Target: cytochrome c oxidase assembly factor 6 homolog, from *Mercenaria mercenaria*: MQKSEEAQVSTMSAPPNKQERQKCYVARDAHFKCLEEHNDDIYKCTATLAEFEKNCPKMWVKHFERTRERLLLDKLRQQGRAASNS

Starting binder, a nanobody, with both chains numbered sequentially: QVQLVESGGGLVQAGGSLRLSCAASGATGSILLMTWFRQAPGKEREFVAAVTVRGGRTTYLPSVKGRFTISRDNAKNTVYLQMSSLKPEDTAVYYCGGSEIATTITVSMYDYWGQGTQVTVSS

The predicted pose of the binder on its target:
């Protein structure tokens, strides 16, 4: 008995291929650059946000945002220590 | 597990002020952004203002910037929206949202929502 092709494809979403990953990374980098330039003012970066969310899987968007938040926190710790030592 | 409860809505004359509150309780540790949205009849839910849990950075819809102020009380786990110079077009149900993404205004990226509180601004 042949199983439904459509049902199996729907259950096992394919991971992004190389071209799709590159589109995602480009959109991510553009968005994070926009946020950096505008002090994380989200509304000034709605166009890059839309492209980021369009080109990346939702779980990757969450992962990249959490990673960025961690890096920003680490940078603030380093700046605080430098200011404290001077 | 997370509960967001809005309060402070009501009827106010144009030019008046209101302060909305959003109390967060439960397992809130994954929330990185607290946001007010609003929804007028027949319209889609619209971003109004957001504040990051870490760092307290704020973002505003341009039409409310200078009139509305979002703030957060870390000790009470409560977010406020101080609304001043209210206009009839500010009439809407105001919703508090919580997201695990620190930099989003996209409704579908918000994981937690309150019940909404009505704000009515009479001319």
């Amino acid at each position: 008995m042949q199983k439904s092709e459509e049902a199996q494809v729907s259950t096992m979403s394919a991971p992004p291929n190389k071209q799709e990953r590159q589109k995602c990374y480009v959109a991510r980098d553009a968005h994070f650059k926009c946020l950096e330039e505008h002090n994380d003012d989200i509304y000034k970066c709605t166009a890059t946000l839309a492209e980021f969310e369009k080109n990346c899987p939702k779980m990757w968007v969450k992962h990249f945002e959490r990673t960025r938040e961690r890096l920003l926190l680490d940078k603030l710790r380093q700046q605080g220590r430098a200011a404290s030592n001077s | 597990q997370v509960q967001l409860v809005e309060s402070g809505g009501g009827l106010v004359q144009a030019g008046g002020s209101l302060r909305l509150s959003c109390a967060a309780s439960g397992a809130t540790g994954s929330i990185l952004l607290m946001t007010w949205f609003r929804q007028a009849p027949g319209k889609e839910r619209e971003f109004v203002a957001a504040v990051t849990v870490r760092g307290g950075r704020t973002t505003y819809l341009p039409s409310v910037k200078g009139r509305f102020t979002i703030s957060r009380d870390n000790a009470k786990n409560t977010v406020y929206l101080q609304m001043s110079s209210l206009k009839p077009e500010d009439t809407a149900v105001y919703y508090c949202g919580g997201s695990e993404i620190a930099t989003t205004i996209t409704v579908s990226m918000y994981d937690y929502w309150g019940q909404g509180t009505q704000v009515t601004v009479s001319s």

Every structure and every binding effect here is computed, and any of them could be wrong.

### Candidate 1: R54N, E100I, I105V

Mutations: R54N (CDR2), E100I and I105V (both CDR3). Predicted classification against the template, meaning the best design so far: affinity-neutral. The template stays as it is.

The binder's E100 forms salt bridges with the target's K62 and R66. I100 gives those up but packs on both residues and adds a backbone H-bond to R66, which may offset the loss. V105 still packs on I42 and Y43, as I105 does, and position 54 only grazes the target either way.

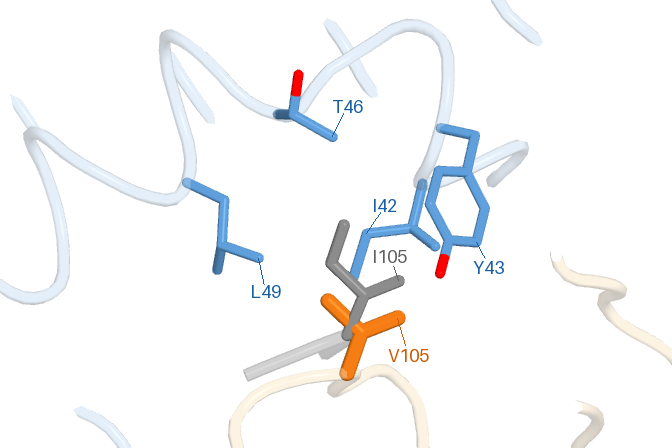
Close-up of I105V, with the old side chain in gray, the new one in orange and target residues I42, Y43, T46 and L49 in blue. Throughout, dashed lines are the polar contacts of just the one model drawn; the discussion ignores those that don't recur across predictions.

### Candidate 2: R57H, T104Y, I105Y

The template gets R57H in CDR2 plus T104Y and I105Y in CDR3, and the variant is predicted to bind less strongly than the template, which is kept.

In the template, R57 pairs with D40 of the target, T104 H-bonds to E53, and I105 packs on I42 and Y43. The model doesn't settle on a placement for the new side chains, so their contacts are unknown. One plausible reason is size: two bulky tyrosines replace smaller residues side by side.

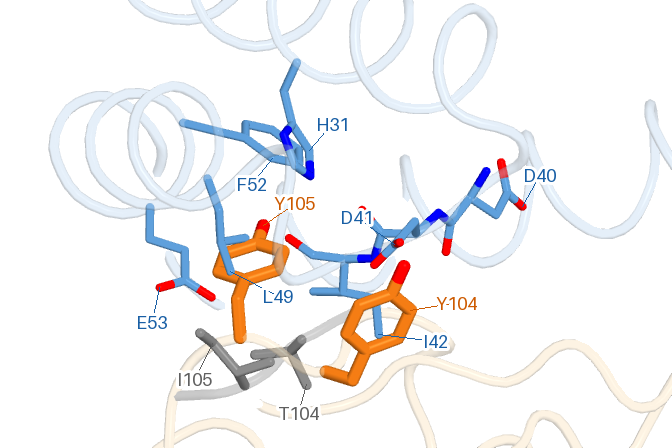
Close-up of I105Y and T104Y, laid onto the earlier design's pose, near target residues D40, I42, L49 and E53.

### Candidate 3: R57Y, T103S, T104L

With R57Y in CDR2 and T103S and T104L in CDR3, the variant is predicted to perform worse than the template. Nothing carries forward.

R57 brings a positive charge to D40, and tyrosine has none to offer. T103 packs on the target's L35 and H-bonds to E65, and T104 H-bonds to E53. Leucine can't make that last bond with its side chain, which may contribute. The variant's own pose is uncertain, and the three mutations can't be separated.

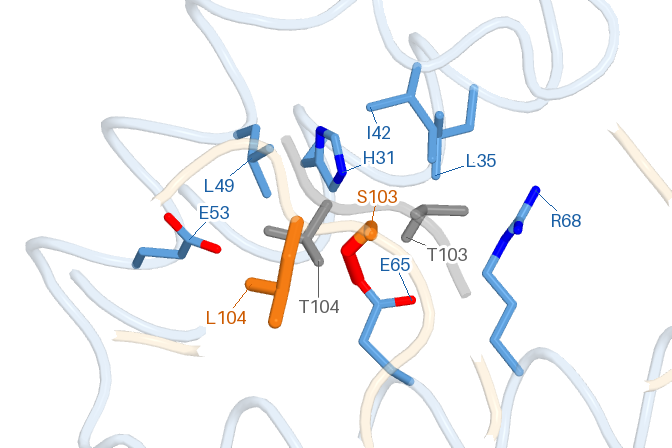
Close-up of T103S and T104L near target residues L35, L49, E53 and E65.

### Candidate 4: L33T, R57N, T103F

Per the model, L33T (CDR1), R57N (CDR2) and T103F (CDR3) together probably impair recognition of the target. The template is unchanged.

L33 has no steady contact with the target to begin with. R57 has its salt bridge to D40, and asparagine is neutral, so that charge pairing can't survive. T103F also swaps a small polar residue that H-bonds to E65 for a large nonpolar one. Either could be behind the drop, but there is no reliable pose to check.

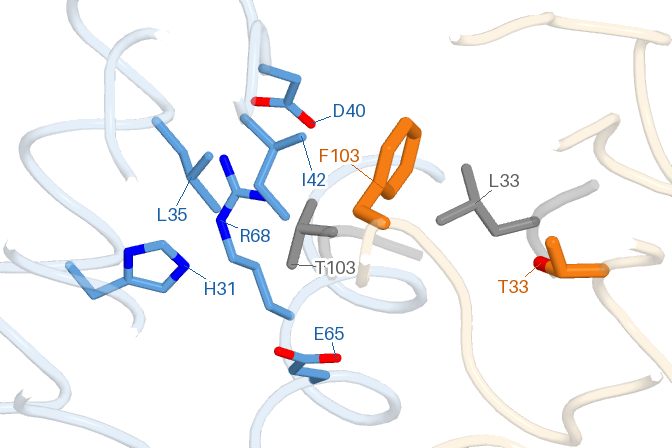
Close-up of T103F and L33T near target residues L35, D40 and E65.

### Candidate 5: R57N, I105Y, M109W

Mutations: R57N in CDR2, I105Y and M109W in CDR3. Predicted classification: affinity-reducing. The template remains in place.

R57N again removes the charge facing D40. I105 packs on the target's I42 and Y43, while M109 packs on E53 and K58. Both CDR3 replacements are larger aromatics, which may not fit where isoleucine and methionine do. The model gives no dependable placement for any of the three.

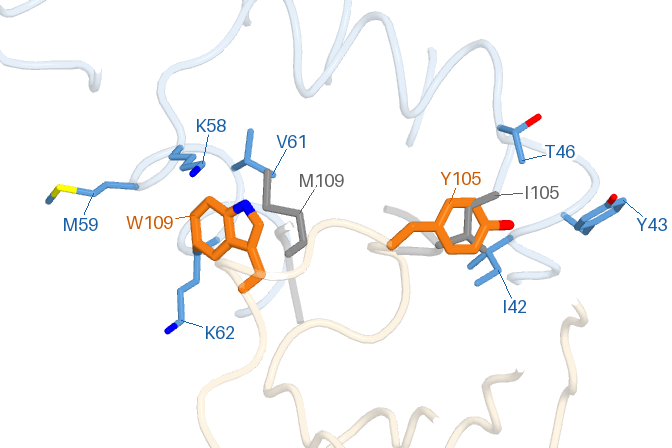
Close-up of M109W and I105Y near target residues I42, Y43, K58 and K62.

### Candidate 6: R54I, G55L, A102T

This one combines R54I and G55L in CDR2 with A102T in CDR3, and the variant is predicted to bind more strongly than the template. It becomes the new template.

R54 and A102 make only glancing contact with the target beforehand, and G55 makes none that lasts. Afterwards I54 packs on E69, and L55 packs on E69, L72 and L73. T102 packs on E69 and H-bonds to E65, through its backbone as well. The likely reason is that nonpolar side chains now cover the leucines while a hydroxyl meets a glutamate, though the shares of the three can't be told apart.

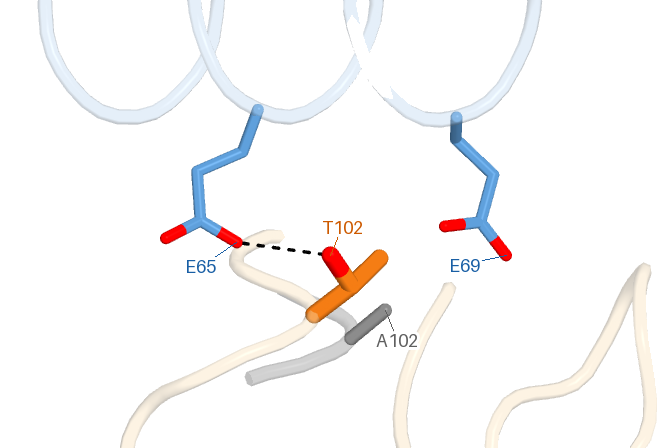
Close-up of A102T near target residues E65 and E69.

### Candidate 7: R57G, I105L, S108T

Carrying R57G in CDR2 and I105L and S108T in CDR3, the variant is predicted to perform far worse than the template, which stays.

Glycine has no side chain, so both the packing and the salt bridge R57 makes with D40 should go. I105 packs on I42, Y43 and T46, and leucine is just as nonpolar but differently shaped. S108 only brushes K58. Losing the charge at 57 is the simplest explanation, but the new contacts aren't resolved.

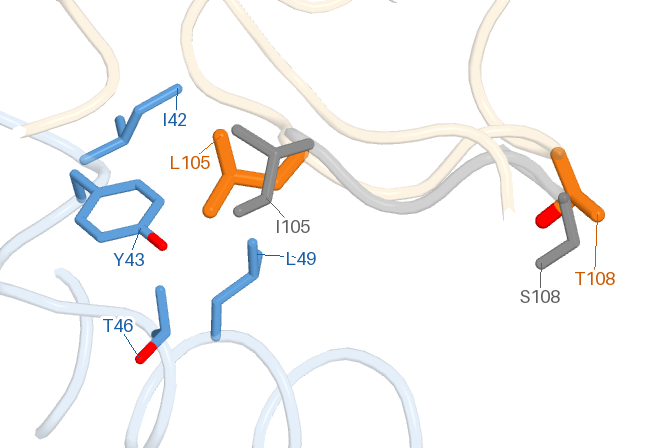
Close-up of I105L and S108T near target residues I42, Y43, T46 and L49.

### Candidate 8: E100V, T104I, D111F

Per the model, E100V, T104I and D111F, all in CDR3, probably impair recognition of the target, and by a wide margin. The template holds.

E100 forms a salt bridge with K62 and D111 one with K58, while T104 H-bonds to E53. The swaps erase two negative charges opposite target lysines and one polar partner for a glutamate. That combined loss plausibly accounts for the fall, even without a trustworthy pose for the variant.

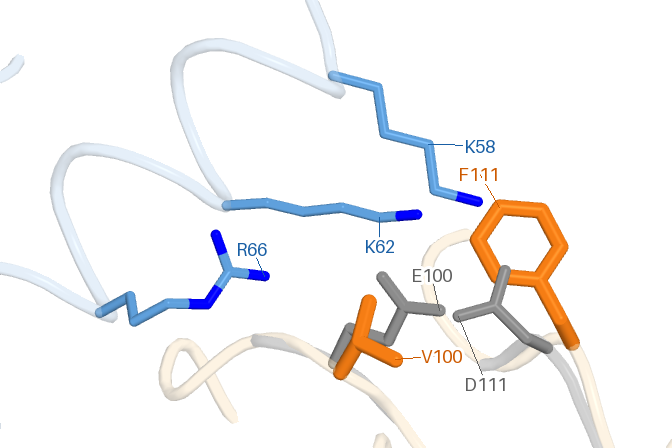
Close-up of E100V and D111F, laid onto the earlier design's pose, near target residues K58, K62 and R66.

### Candidate 9: L55F, I105L, M109A

Mutations: L55F in CDR2, I105L and M109A in CDR3. Predicted classification: affinity-reducing. The template is retained.

L55 packs on E69, L72 and L73, I105 on I42, Y43 and T46, and M109 on E53 and K58. M109A trims away most of a side chain that covers the target, which may cost contact. The model leaves the new arrangement unclear, so phenylalanine at 55 can't be judged separately.

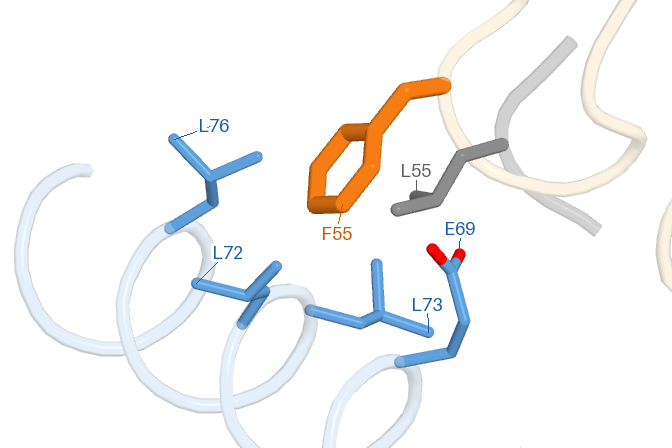
Close-up of L55F near target residues E69, L72, L73 and L76.

### Candidate 10: I101G

A single mutation this time, I101G in CDR3, and the variant is predicted to bind far more strongly than the template. It is the template from here on.

I101 packs on the target's V61, K62 and E65, and G101 barely reaches the last two. Some neighbors lose contacts too, including the T102 side chain's H-bond to E65. In return, M109 now packs on V61 and K62, and T106 on E53. Perhaps removing the bulk makes room for M109, but the contacts alone don't explain so large a gain.

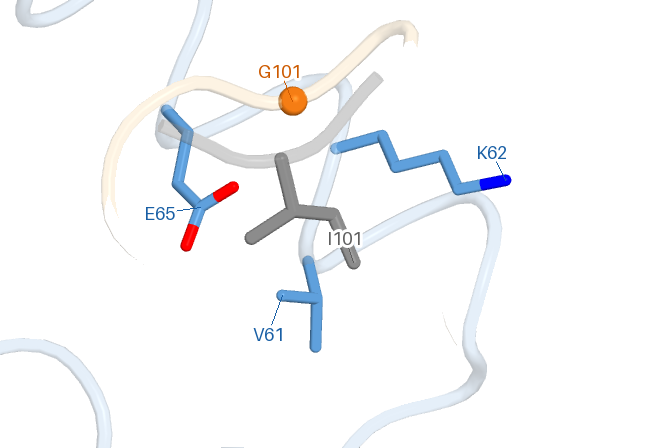
Close-up of I101G near target residues V61, K62 and E65.

### Candidate 11: D111E

With D111E in CDR3, the variant is predicted to perform on par with the template, which is not replaced.

D111 has a salt bridge with K62. E111 keeps it and also packs on K62, while T106 loses its packing on E53. Both acids carry the same negative charge, which likely explains why so little changes.

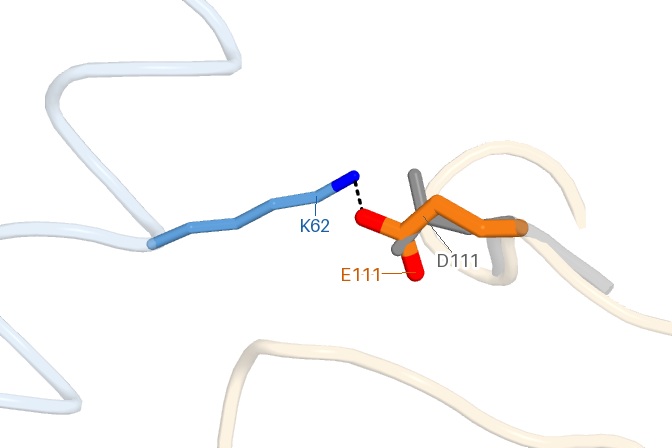
Close-up of D111E near target residue K62.

### Candidate 12: S30A, L55V, T102V

Per the model, S30A (CDR1), L55V (CDR2) and T102V (CDR3) probably impair recognition of the target. The template stays.

V55 still packs on E69 and L73, as L55 does. V102 keeps the backbone H-bond to E65 and packs on E65 and E69. The visible loss is at position 30, where the backbone H-bond to R66 disappears. That may matter, as may valine's smaller size at 55.

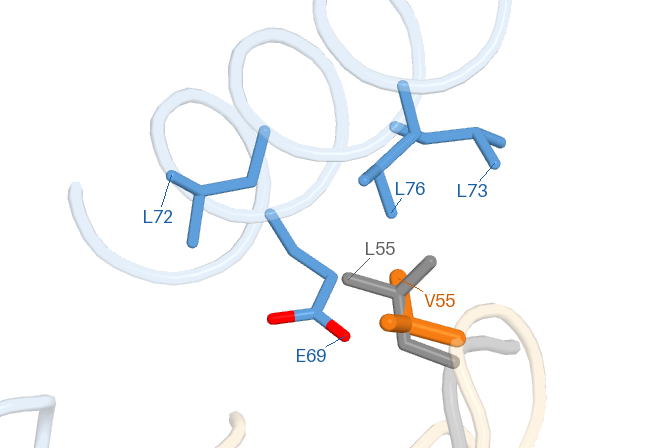
Close-up of L55V near target residues E69, L72, L73 and L76.

### Candidate 13: G101D, T103E, D111E

Mutations: G101D, T103E and D111E, all in CDR3. Predicted classification: strongly affinity-reducing. The template is untouched.

D101 packs on K62 and E65 but sits close to the like charges of E53 and E65. E103 gains a salt bridge with R68, yet lies near D40. E111 holds its salt bridge with K62, and the same swap alone is about neutral. Repulsion between acids is the likely problem, from position 101, 103 or both.

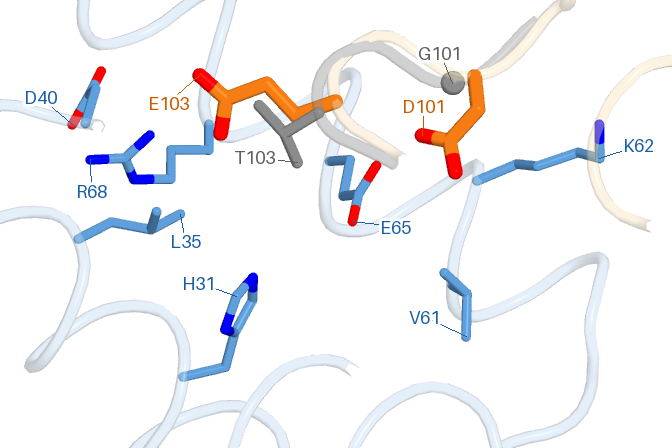
Close-up of T103E and G101D near target residues D40, K62, E65 and R68.

### Candidate 14: G29I, L32Y, T52S

The template takes G29I and L32Y in CDR1 and T52S in CDR2, and the variant is predicted to bind more strongly than the template. It takes over as the template.

Position 29 has no steady contact before or after. Y32 packs on R66, just as L32 does. T52 barely meets E69, whereas S52 H-bonds to it. L55 also gains a backbone H-bond to E69, and T102 packs on E65 and R66, while T103 loses an H-bond to E65. The added polar contacts with E69 may help, but no single mutation can take the credit.

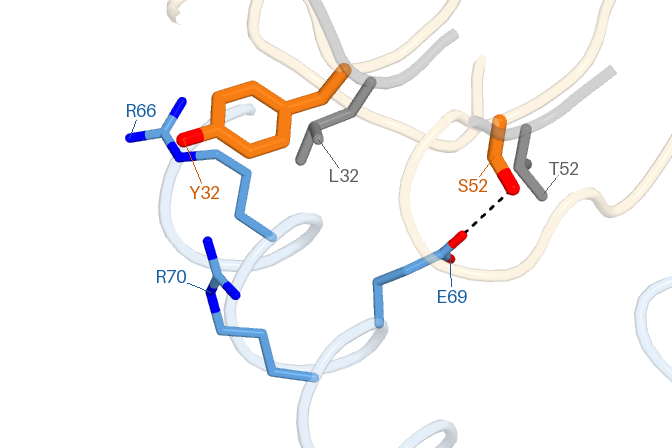
Close-up of L32Y and T52S near target residues R66, E69 and R70.

### Candidate 15: T106Q

With T106Q in CDR3, the variant is predicted to perform worse than the template, which remains.

T106 H-bonds to E53 and packs on it. Q106 is polar too, but it only skims L49 and E53. The longer side chain probably fits this spot less well.

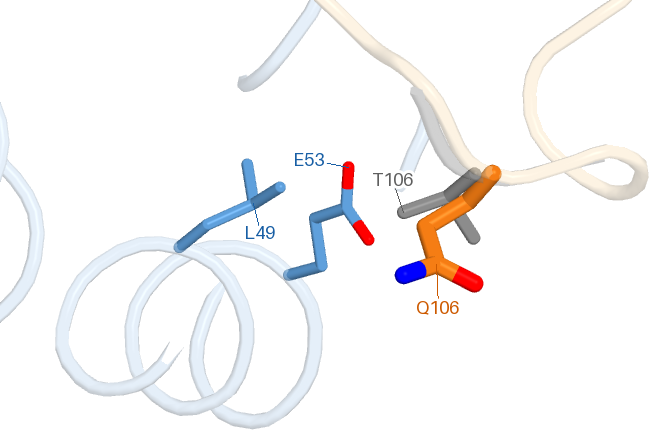
Close-up of T106Q near target residues L49 and E53.

### Candidate 16: S108G

Per the model, S108G in CDR3 probably leaves recognition of the target intact. The template doesn't change.

S108 contacts K58 through a backbone H-bond, and G108 makes the same one. Since the serine side chain isn't part of that bond, losing it plausibly costs little.

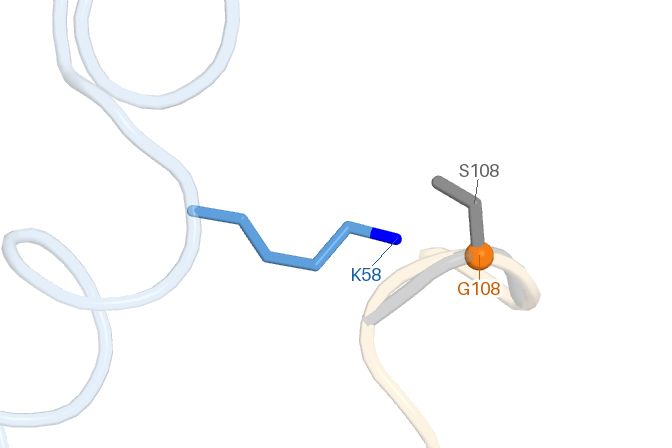
Close-up of S108G near target residue K58.

### The best design and what this target wants

The overall best is the candidate 14 design, predicted to bind far more strongly than the starting binder: QVQLVESGGGLVQAGGSLRLSCAASGATISIYLMTWFRQAPGKEREFVAAVSVILGRTTYLPSVKGRFTISRDNAKNTVYLQMSSLKPEDTAVYYCGGSEGTTTITVSMYDYWGQGTQVTVSS

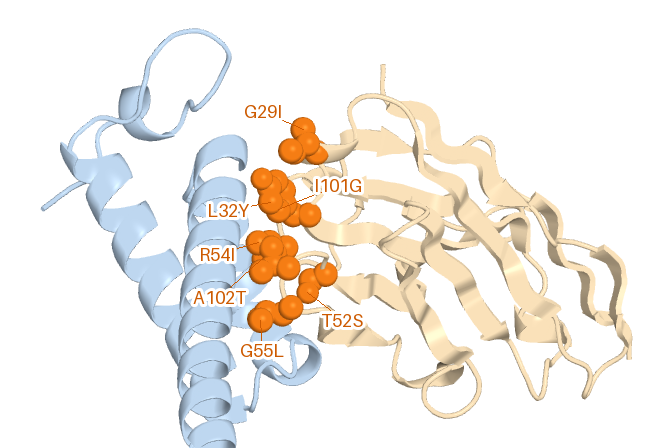
The whole final complex, with the target in pale blue, the binder in pale orange, and the side chains that differ from the start as orange spheres.

The predictions favor matching the target's charges. Keep R57 for D40: H, Y, N and G all appear in weaker candidates, though never alone. Keep an acid at 111 for K62, where D and E look equivalent. Position 100 is less clear, since isoleucine sits in a neutral set and valine in a much weaker one.

Opposite E53, small hydroxyl residues do best. T106Q alone is predicted to hurt, and every set that replaces T104 falls. T103, near E65, also looks worth keeping, and added acids beside E53, E65 and D40 are best avoided.

For the nonpolar patches, I105 suits I42 and Y43. Valine seems tolerated there, while tyrosine and leucine occur only in weaker sets. M109 is better left alone than swapped for W or A. In CDR2, I54 and L55 cover E69 and L73, with S52 H-bonding to E69, and F or V at 55 appears only in weaker sets.

Finally, keep position 101 small. I101G is the clearest single gain, and the one set that puts aspartate there drops sharply. Position 108 needs only its backbone, so glycine is acceptable.